# Reshaping a minibinder against a ryanodine receptor Ryr domain-containing protein

The target, a ryanodine receptor Ryr domain-containing protein: MATGATAEAFASPLELSIARVAHEVNKAYCESIGDMTQTNWEDAPQWQRDSAVKGVQLHLRDPNLGVSASHDAWMREKLDTGWTYGPLKDPVKKEHPCIVPYADLPAEQKAKDFIFRGVVHAIAREQAR

The starting 63-residue minibinder: QEEKEALKELVDRIIEKASKKLREELREEAAKGKLVPTFENISEDEADEIMEEIMEEVLEELR

All structures and effects on binding here were computed, not measured.

The site was a helical surface with a hydrophobic middle and charged edges. The binder's first helix covered target Val21 and Tyr29 and formed salt bridges to target Arg20 and Glu31. Its second helix ran along target Phe114, Ile115, Val119 and Ala122, pairing charges with target Arg117, Arg125, Glu126 and Arg129. Each candidate made its swaps in the binder, starting from the best design so far.

## Ser19→Tyr, Glu44→Tyr, Leu59→Tyr and Arg63→Ala

On this prediction, tyrosines at 19, 44 and 59 with alanine at 63 would make binding much weaker. Glu44 had rested on target Phe114, Leu59 on target Ala122 and Glu126, and Arg63 had paired with that glutamate. The candidate could not be placed reliably, leaving the cause unclear.

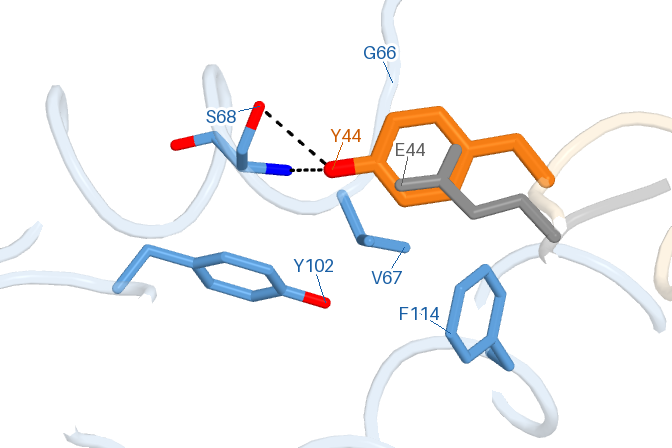
Glu44→Tyr near target Tyr102 and Phe114, with the old side chain gray, the new one orange and target residues blue. In every panel, a dashed line is a polar contact in that particular model; a bond that most other predictions lack is treated as absent in the text.

## Asp48→Glu

Predicted binding after Asp48→Glu was better than that of the starting design. Both acids formed a salt bridge from the second helix to target Arg117, but glutamate also lay against target Phe114. Its extra methylene probably let it cover the ring while still reaching the charge. Binder Met51 gained packing on target Val25 and Val119, although binder Ala47 left target Phe114 and binder Glu56 lost target Arg129. The swap was carried forward.

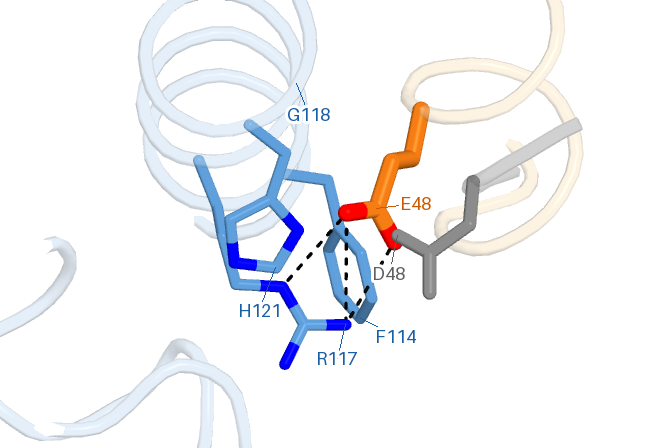
Asp48→Glu with target Phe114, Arg117, Gly118 and His121.

## Ile15→His, Ser19→Leu, Phe39→Tyr and Ile42→Trp

With His15, Leu19, Tyr39 and Trp42 swapped in, modelled affinity fell sharply. Ile15 had packed against target Val21 and Glu24, and loop residue Phe39 against target Glu108. Neither replacement held a contact, and the binder adopted a different pose. A polar histidine may have suited the patch around target Val21 poorly, but it was not tested alone.

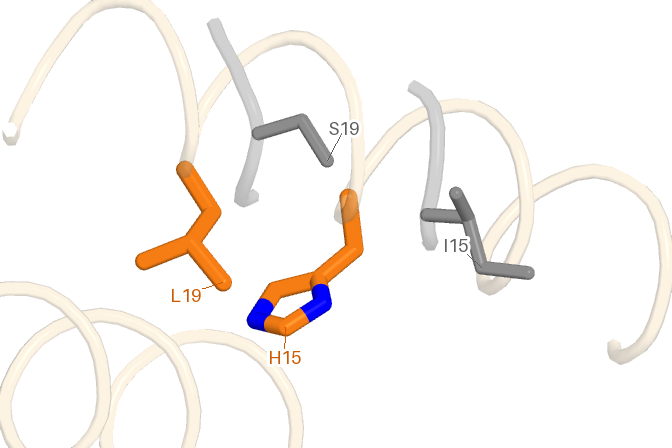
Ile15→His and Ser19→Leu, with the old binder laid onto the new pose.

## Thr38→Gly and Glu44→Pro

Together, Thr38→Gly and Glu44→Pro were computed to be favorable. Loop position 38 had no lasting contact before or after. Pro44 gave up glutamate's salt bridge to target Lys110 but stayed against both that lysine and target Phe114. Proline often suits the first turn of a helix and may have done so here, though either swap could have supplied the gain. Both were kept.

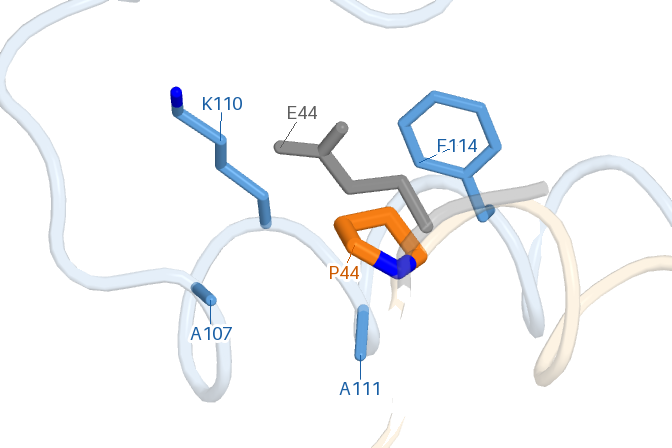
Glu44→Pro with target Ala107, Lys110, Ala111 and Phe114.

## Ala47→Leu

Ala47→Leu was roughly neutral for predicted affinity. Alanine had touched target Ile115 from the second helix, and leucine reached target Tyr29 as well, while binder Pro44 lost target Lys110. The gain and loss may have cancelled, and the swap was not kept.

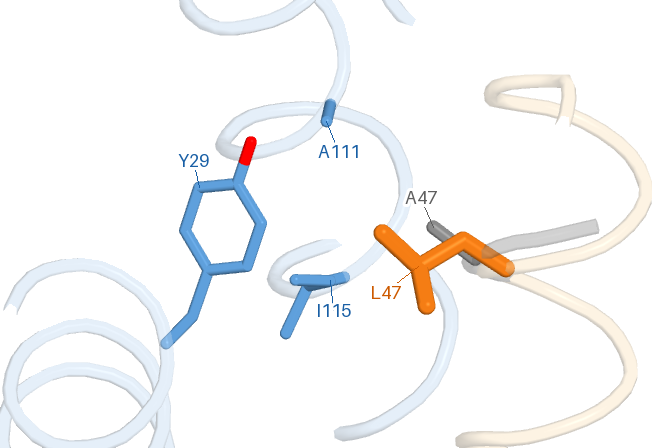
Ala47→Leu with target Tyr29, Ala111 and Ile115.

## Ser19→Tyr and Leu35→Trp

If Ser19→Tyr and Leu35→Trp were made, binding would be expected to suffer badly. Ser19 had only grazed target Glu24, Val25 and Ala28, while loop residue Leu35 lay on target Ile33. No dependable pose emerged, perhaps because one or both rings lacked room.

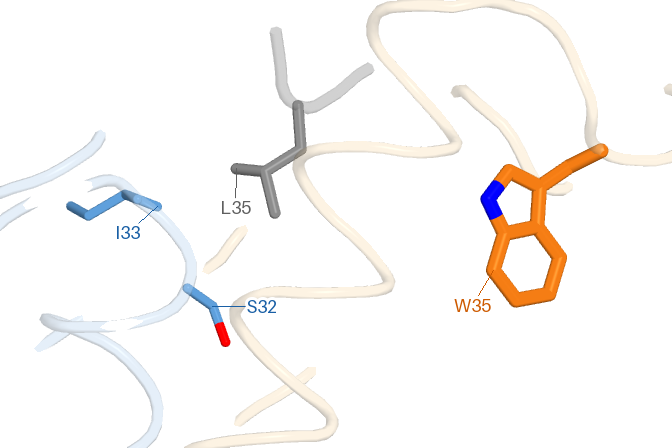
Leu35→Trp laid onto the earlier pose, beside target Ser32 and Ile33.

## Leu59→Trp

On this prediction, Leu59→Trp would make binding far weaker. Both side chains met target Ile123 and Glu126, but binder Met55 lost target Val21 and Val119, and binder Glu56 switched from target Arg125 to Arg129. The bulky indole probably disturbed the seating of the second helix, costing hydrophobic packing a turn away.

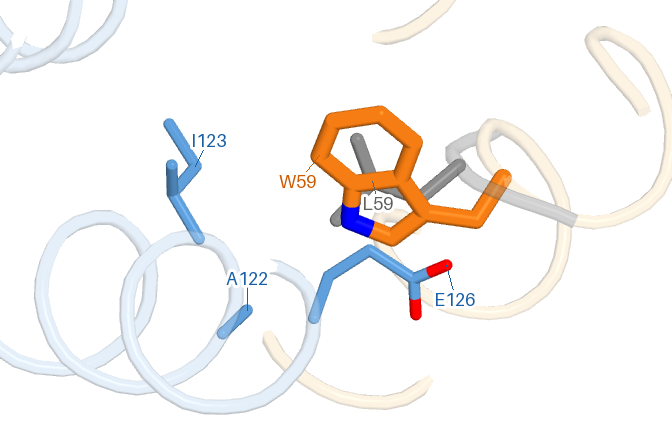
Leu59→Trp with target Ala122, Ile123 and Glu126.

## Leu7→Gln

Modelled binding after Leu7→Gln was on par with the best design so far. Leucine, early in the first helix, had brushed target Pro13 and Ser17; glutamine hydrogen-bonded to that proline's backbone and to the serine. Such bonds may merely have replaced bonds to water, and leucine stayed.

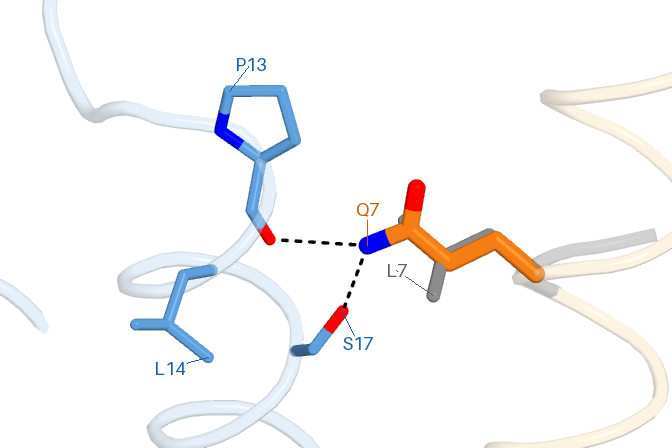
Leu7→Gln with target Pro13, Leu14 and Ser17.

## Leu22→Pro

With Leu22→Pro, computed affinity dropped steeply. Leucine had covered target Val25 and Tyr29, and the candidate had no trustworthy placement. Proline cannot donate a backbone hydrogen bond, so this far into the first helix it probably distorted the backbone as well as removing packing.

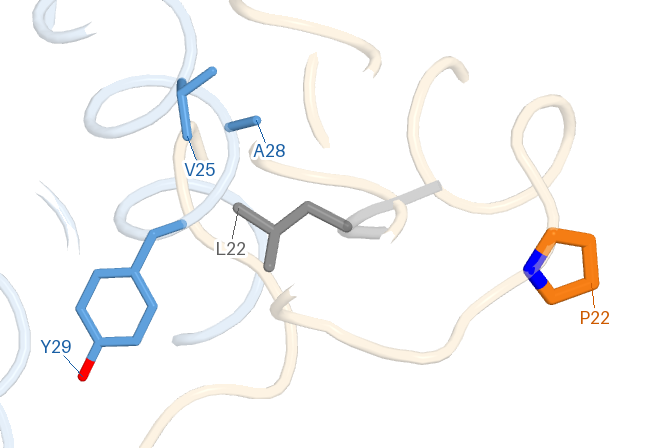
Leu22→Pro laid onto the earlier pose, near target Val25, Ala28 and Tyr29.

## Arg23→Ser, Pro44→Phe, Glu48→Trp and Glu52→Thr

The combination of Ser23, Phe44, Trp48 and Thr52 was predicted to be strongly unfavorable. Binder Arg23, Glu48 and Glu52 had paired with target Glu31, Arg117 and Arg125, respectively, and Pro44 had lain on target Phe114. Losing those charges plausibly hurt, but the new complex was too uncertain to interpret.

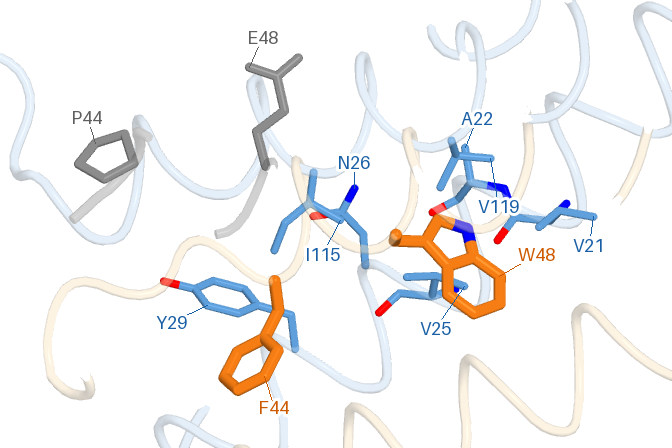
Pro44→Phe and Glu48→Trp laid onto the earlier pose, with target Val25, Tyr29, Ile115 and Val119.

## Arg63→His

Arg63→His reduced predicted affinity. The terminal arginine had formed a salt bridge with target Glu126 and lain against target Arg129 despite their like charges. Histidine scarcely reached either, probably because it is shorter and mostly uncharged.

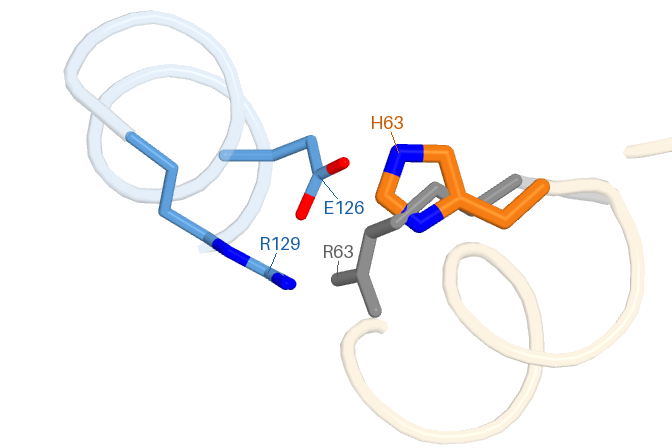
Arg63→His with target Glu126 and Arg129.

## Leu59→Val and Arg63→Ser

Making Leu59→Val and Arg63→Ser would be expected to compromise binding severely. Valine still met target Glu126 but no longer reached target Ile123, and serine kept none of arginine's contacts. Together the shorter side chains seemed to loosen the binder's C-terminal end.

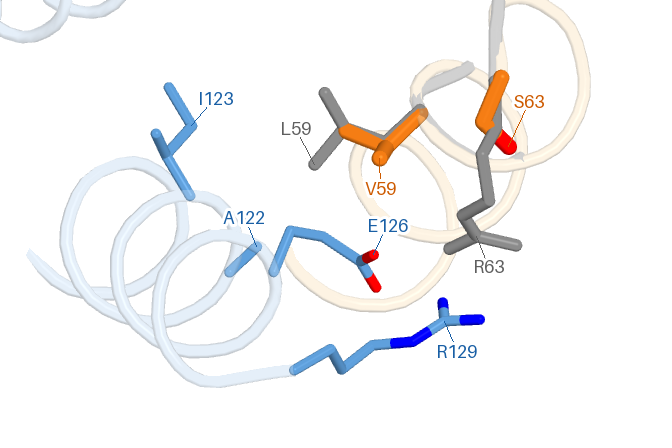
Leu59→Val and Arg63→Ser with target Ile123, Glu126 and Arg129.

## Leu35→Lys, Asn41→Gly, Met51→Val and Glu56→Asp

By this computation, Lys35, Gly41, Val51 and Asp56 together would make binding much weaker. Met51 had nestled among target Val25, Ile115 and Val119, Leu35 had covered target Ile33, and Glu56 had paired with target Arg125. Lost reach and hydrophobic contact may have mattered, but there was no reliable pose to check.

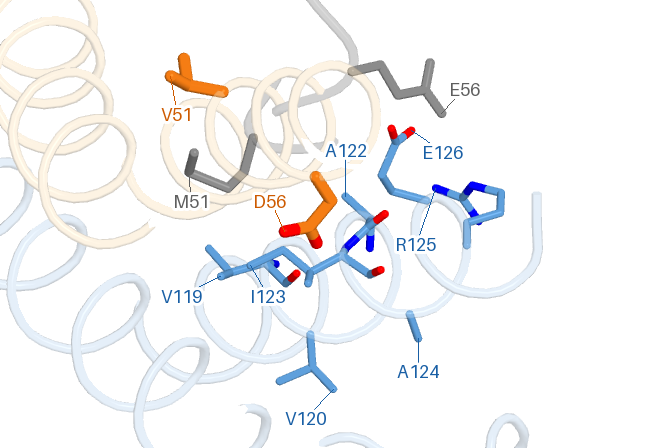
Met51→Val and Glu56→Asp laid onto the earlier pose, with target Val119, Ile123 and Arg125.

## Ala47→Arg and Leu59→Phe

Predicted binding after Ala47→Arg and Leu59→Phe was far worse than that of the best design so far. Position 47 moved from target Ile115 to Phe114, while Phe59 retained target Ile123 and Glu126. The pose shifted, and binder Leu26 and Pro44 lost target Ser32 and Lys110, respectively. Either larger side chain could have displaced the binder.

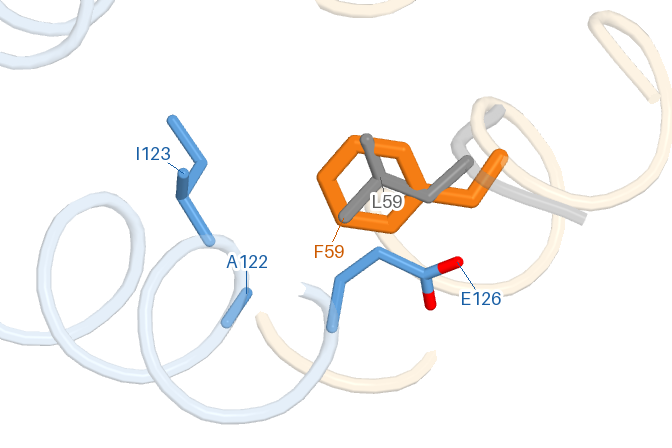
Leu59→Phe with target Ala122, Ile123 and Glu126.

## Ile15→His, Arg23→Trp, Pro44→Ser and Asp45→Ile

When the binder took His15, Trp23, Ser44 and Ile45, its modelled affinity fell a long way. The swaps removed the isoleucine lying on target Arg20, Val21 and Glu24, the arginine paired with target Glu31, and the proline on target Phe114. No credible pose remained, and their effects could not be separated.

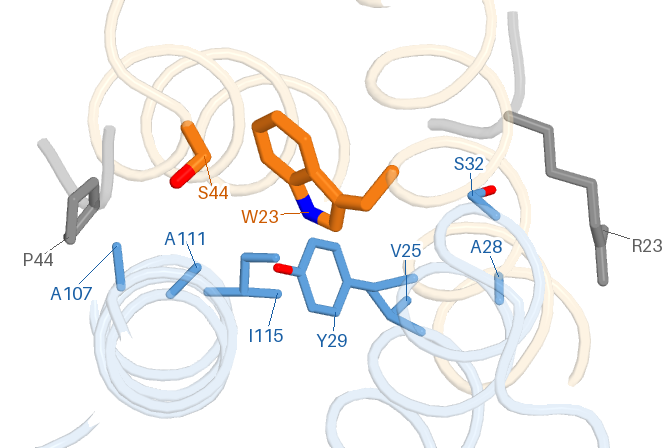
Pro44→Ser and Arg23→Trp laid onto the earlier pose, with target Ala28, Tyr29 and Ala111.

## Val11→Trp, Pro44→Val, Met55→Val and Glu56→Trp

Tryptophans at 11 and 56 with valines at 44 and 55 were computed to be highly unfavorable. Trp11 left target Arg20 but reached target Leu14, Val21 and Ile123 and hydrogen-bonded to target Ser17. Trp56 lay across target Arg125, Glu126 and Arg129 at the cost of a salt bridge. Val55 fell short of target Val21 and Ile123, and Val44 lost target Lys110. The added aromatic contact apparently could not repay the losses.

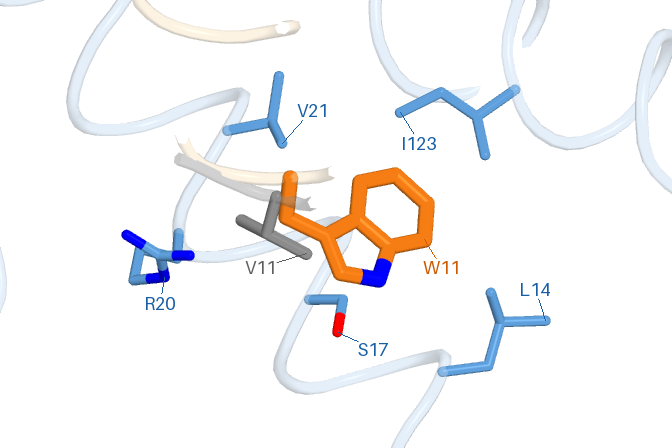
Val11→Trp with target Leu14, Ser17, Arg20, Val21 and Ile123.

## Lys4→Glu, Phe39→Gly, Glu40→Lys and Ala47→Leu

Swapping in Glu4, Gly39, Lys40 and Leu47 enhanced predicted affinity. Position 4 in the first helix and loop positions 39 and 40 held no stable target contact before or after. Leu47 only skimmed target Tyr29, Ala111 and Ile115, while binder Pro44 gained target Ala111. These contacts did not explain the gain, and Ala47→Leu alone had been neutral. All four swaps were kept.

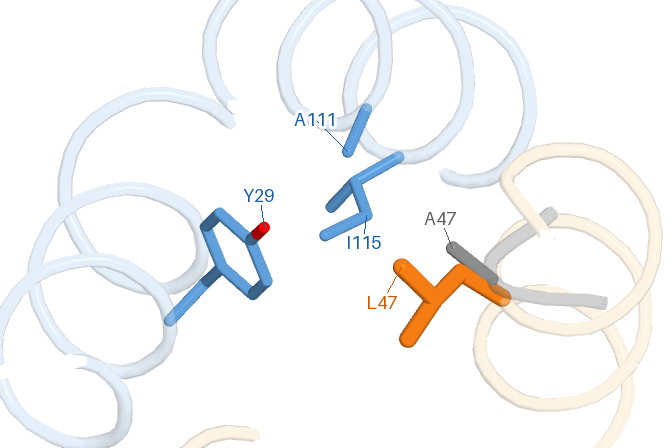
Ala47→Leu beside target Tyr29, Ala111 and Ile115.

## The final design and what this target wants

The best design overall: QEEEEALKELVDRIIEKASKKLREELREEAAKGKLVPGGKNISPDELEEIMEEIMEEVLEELR

It carried Lys4→Glu, Thr38→Gly, Phe39→Gly, Glu40→Lys, Glu44→Pro, Ala47→Leu and Asp48→Glu. It was predicted to bind far better than the start, with a confidently modelled interface.

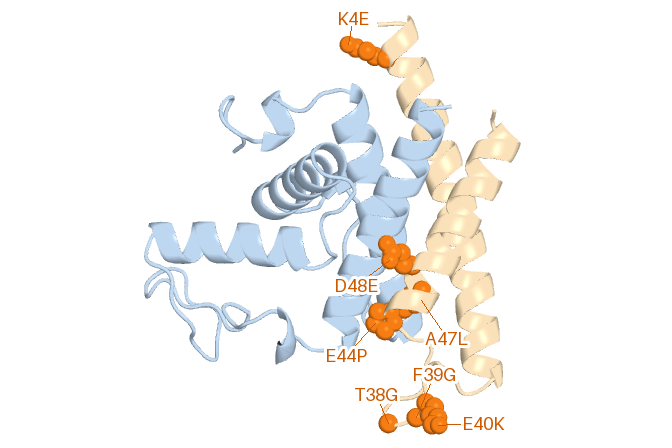
The final complex, with the target pale blue, the binder pale orange and changed side chains as orange spheres.

The predictions favored a core of nonaromatic hydrophobic side chains. Binder Val11, Ile14, Ile15, Leu22 and Leu26 followed the target helix bearing Val21, Val25 and Tyr29, and binder Leu35 covered target Ile33. Binder Met51, Met55 and Leu59 spanned target Ile115, Val119 and Ile123.

Around that core they favored complementary charges with enough reach. Single swaps supported binder Glu48 facing target Arg117 and binder Arg63 facing target Glu126. The model also paired binder Asp12 with target Arg20, binder Arg23 with target Glu31, and binder Glu52 and Glu56 with target Arg125. Binder Pro44 and the loop glycines were favored only within combinations.

The predictions argued against proline at 22, tryptophan at 59 and histidine at 63. Every other replacement of Leu59, and every larger residue at 19, also fared badly, though always alongside other swaps. Extra contacts alone did not ensure better predicted binding.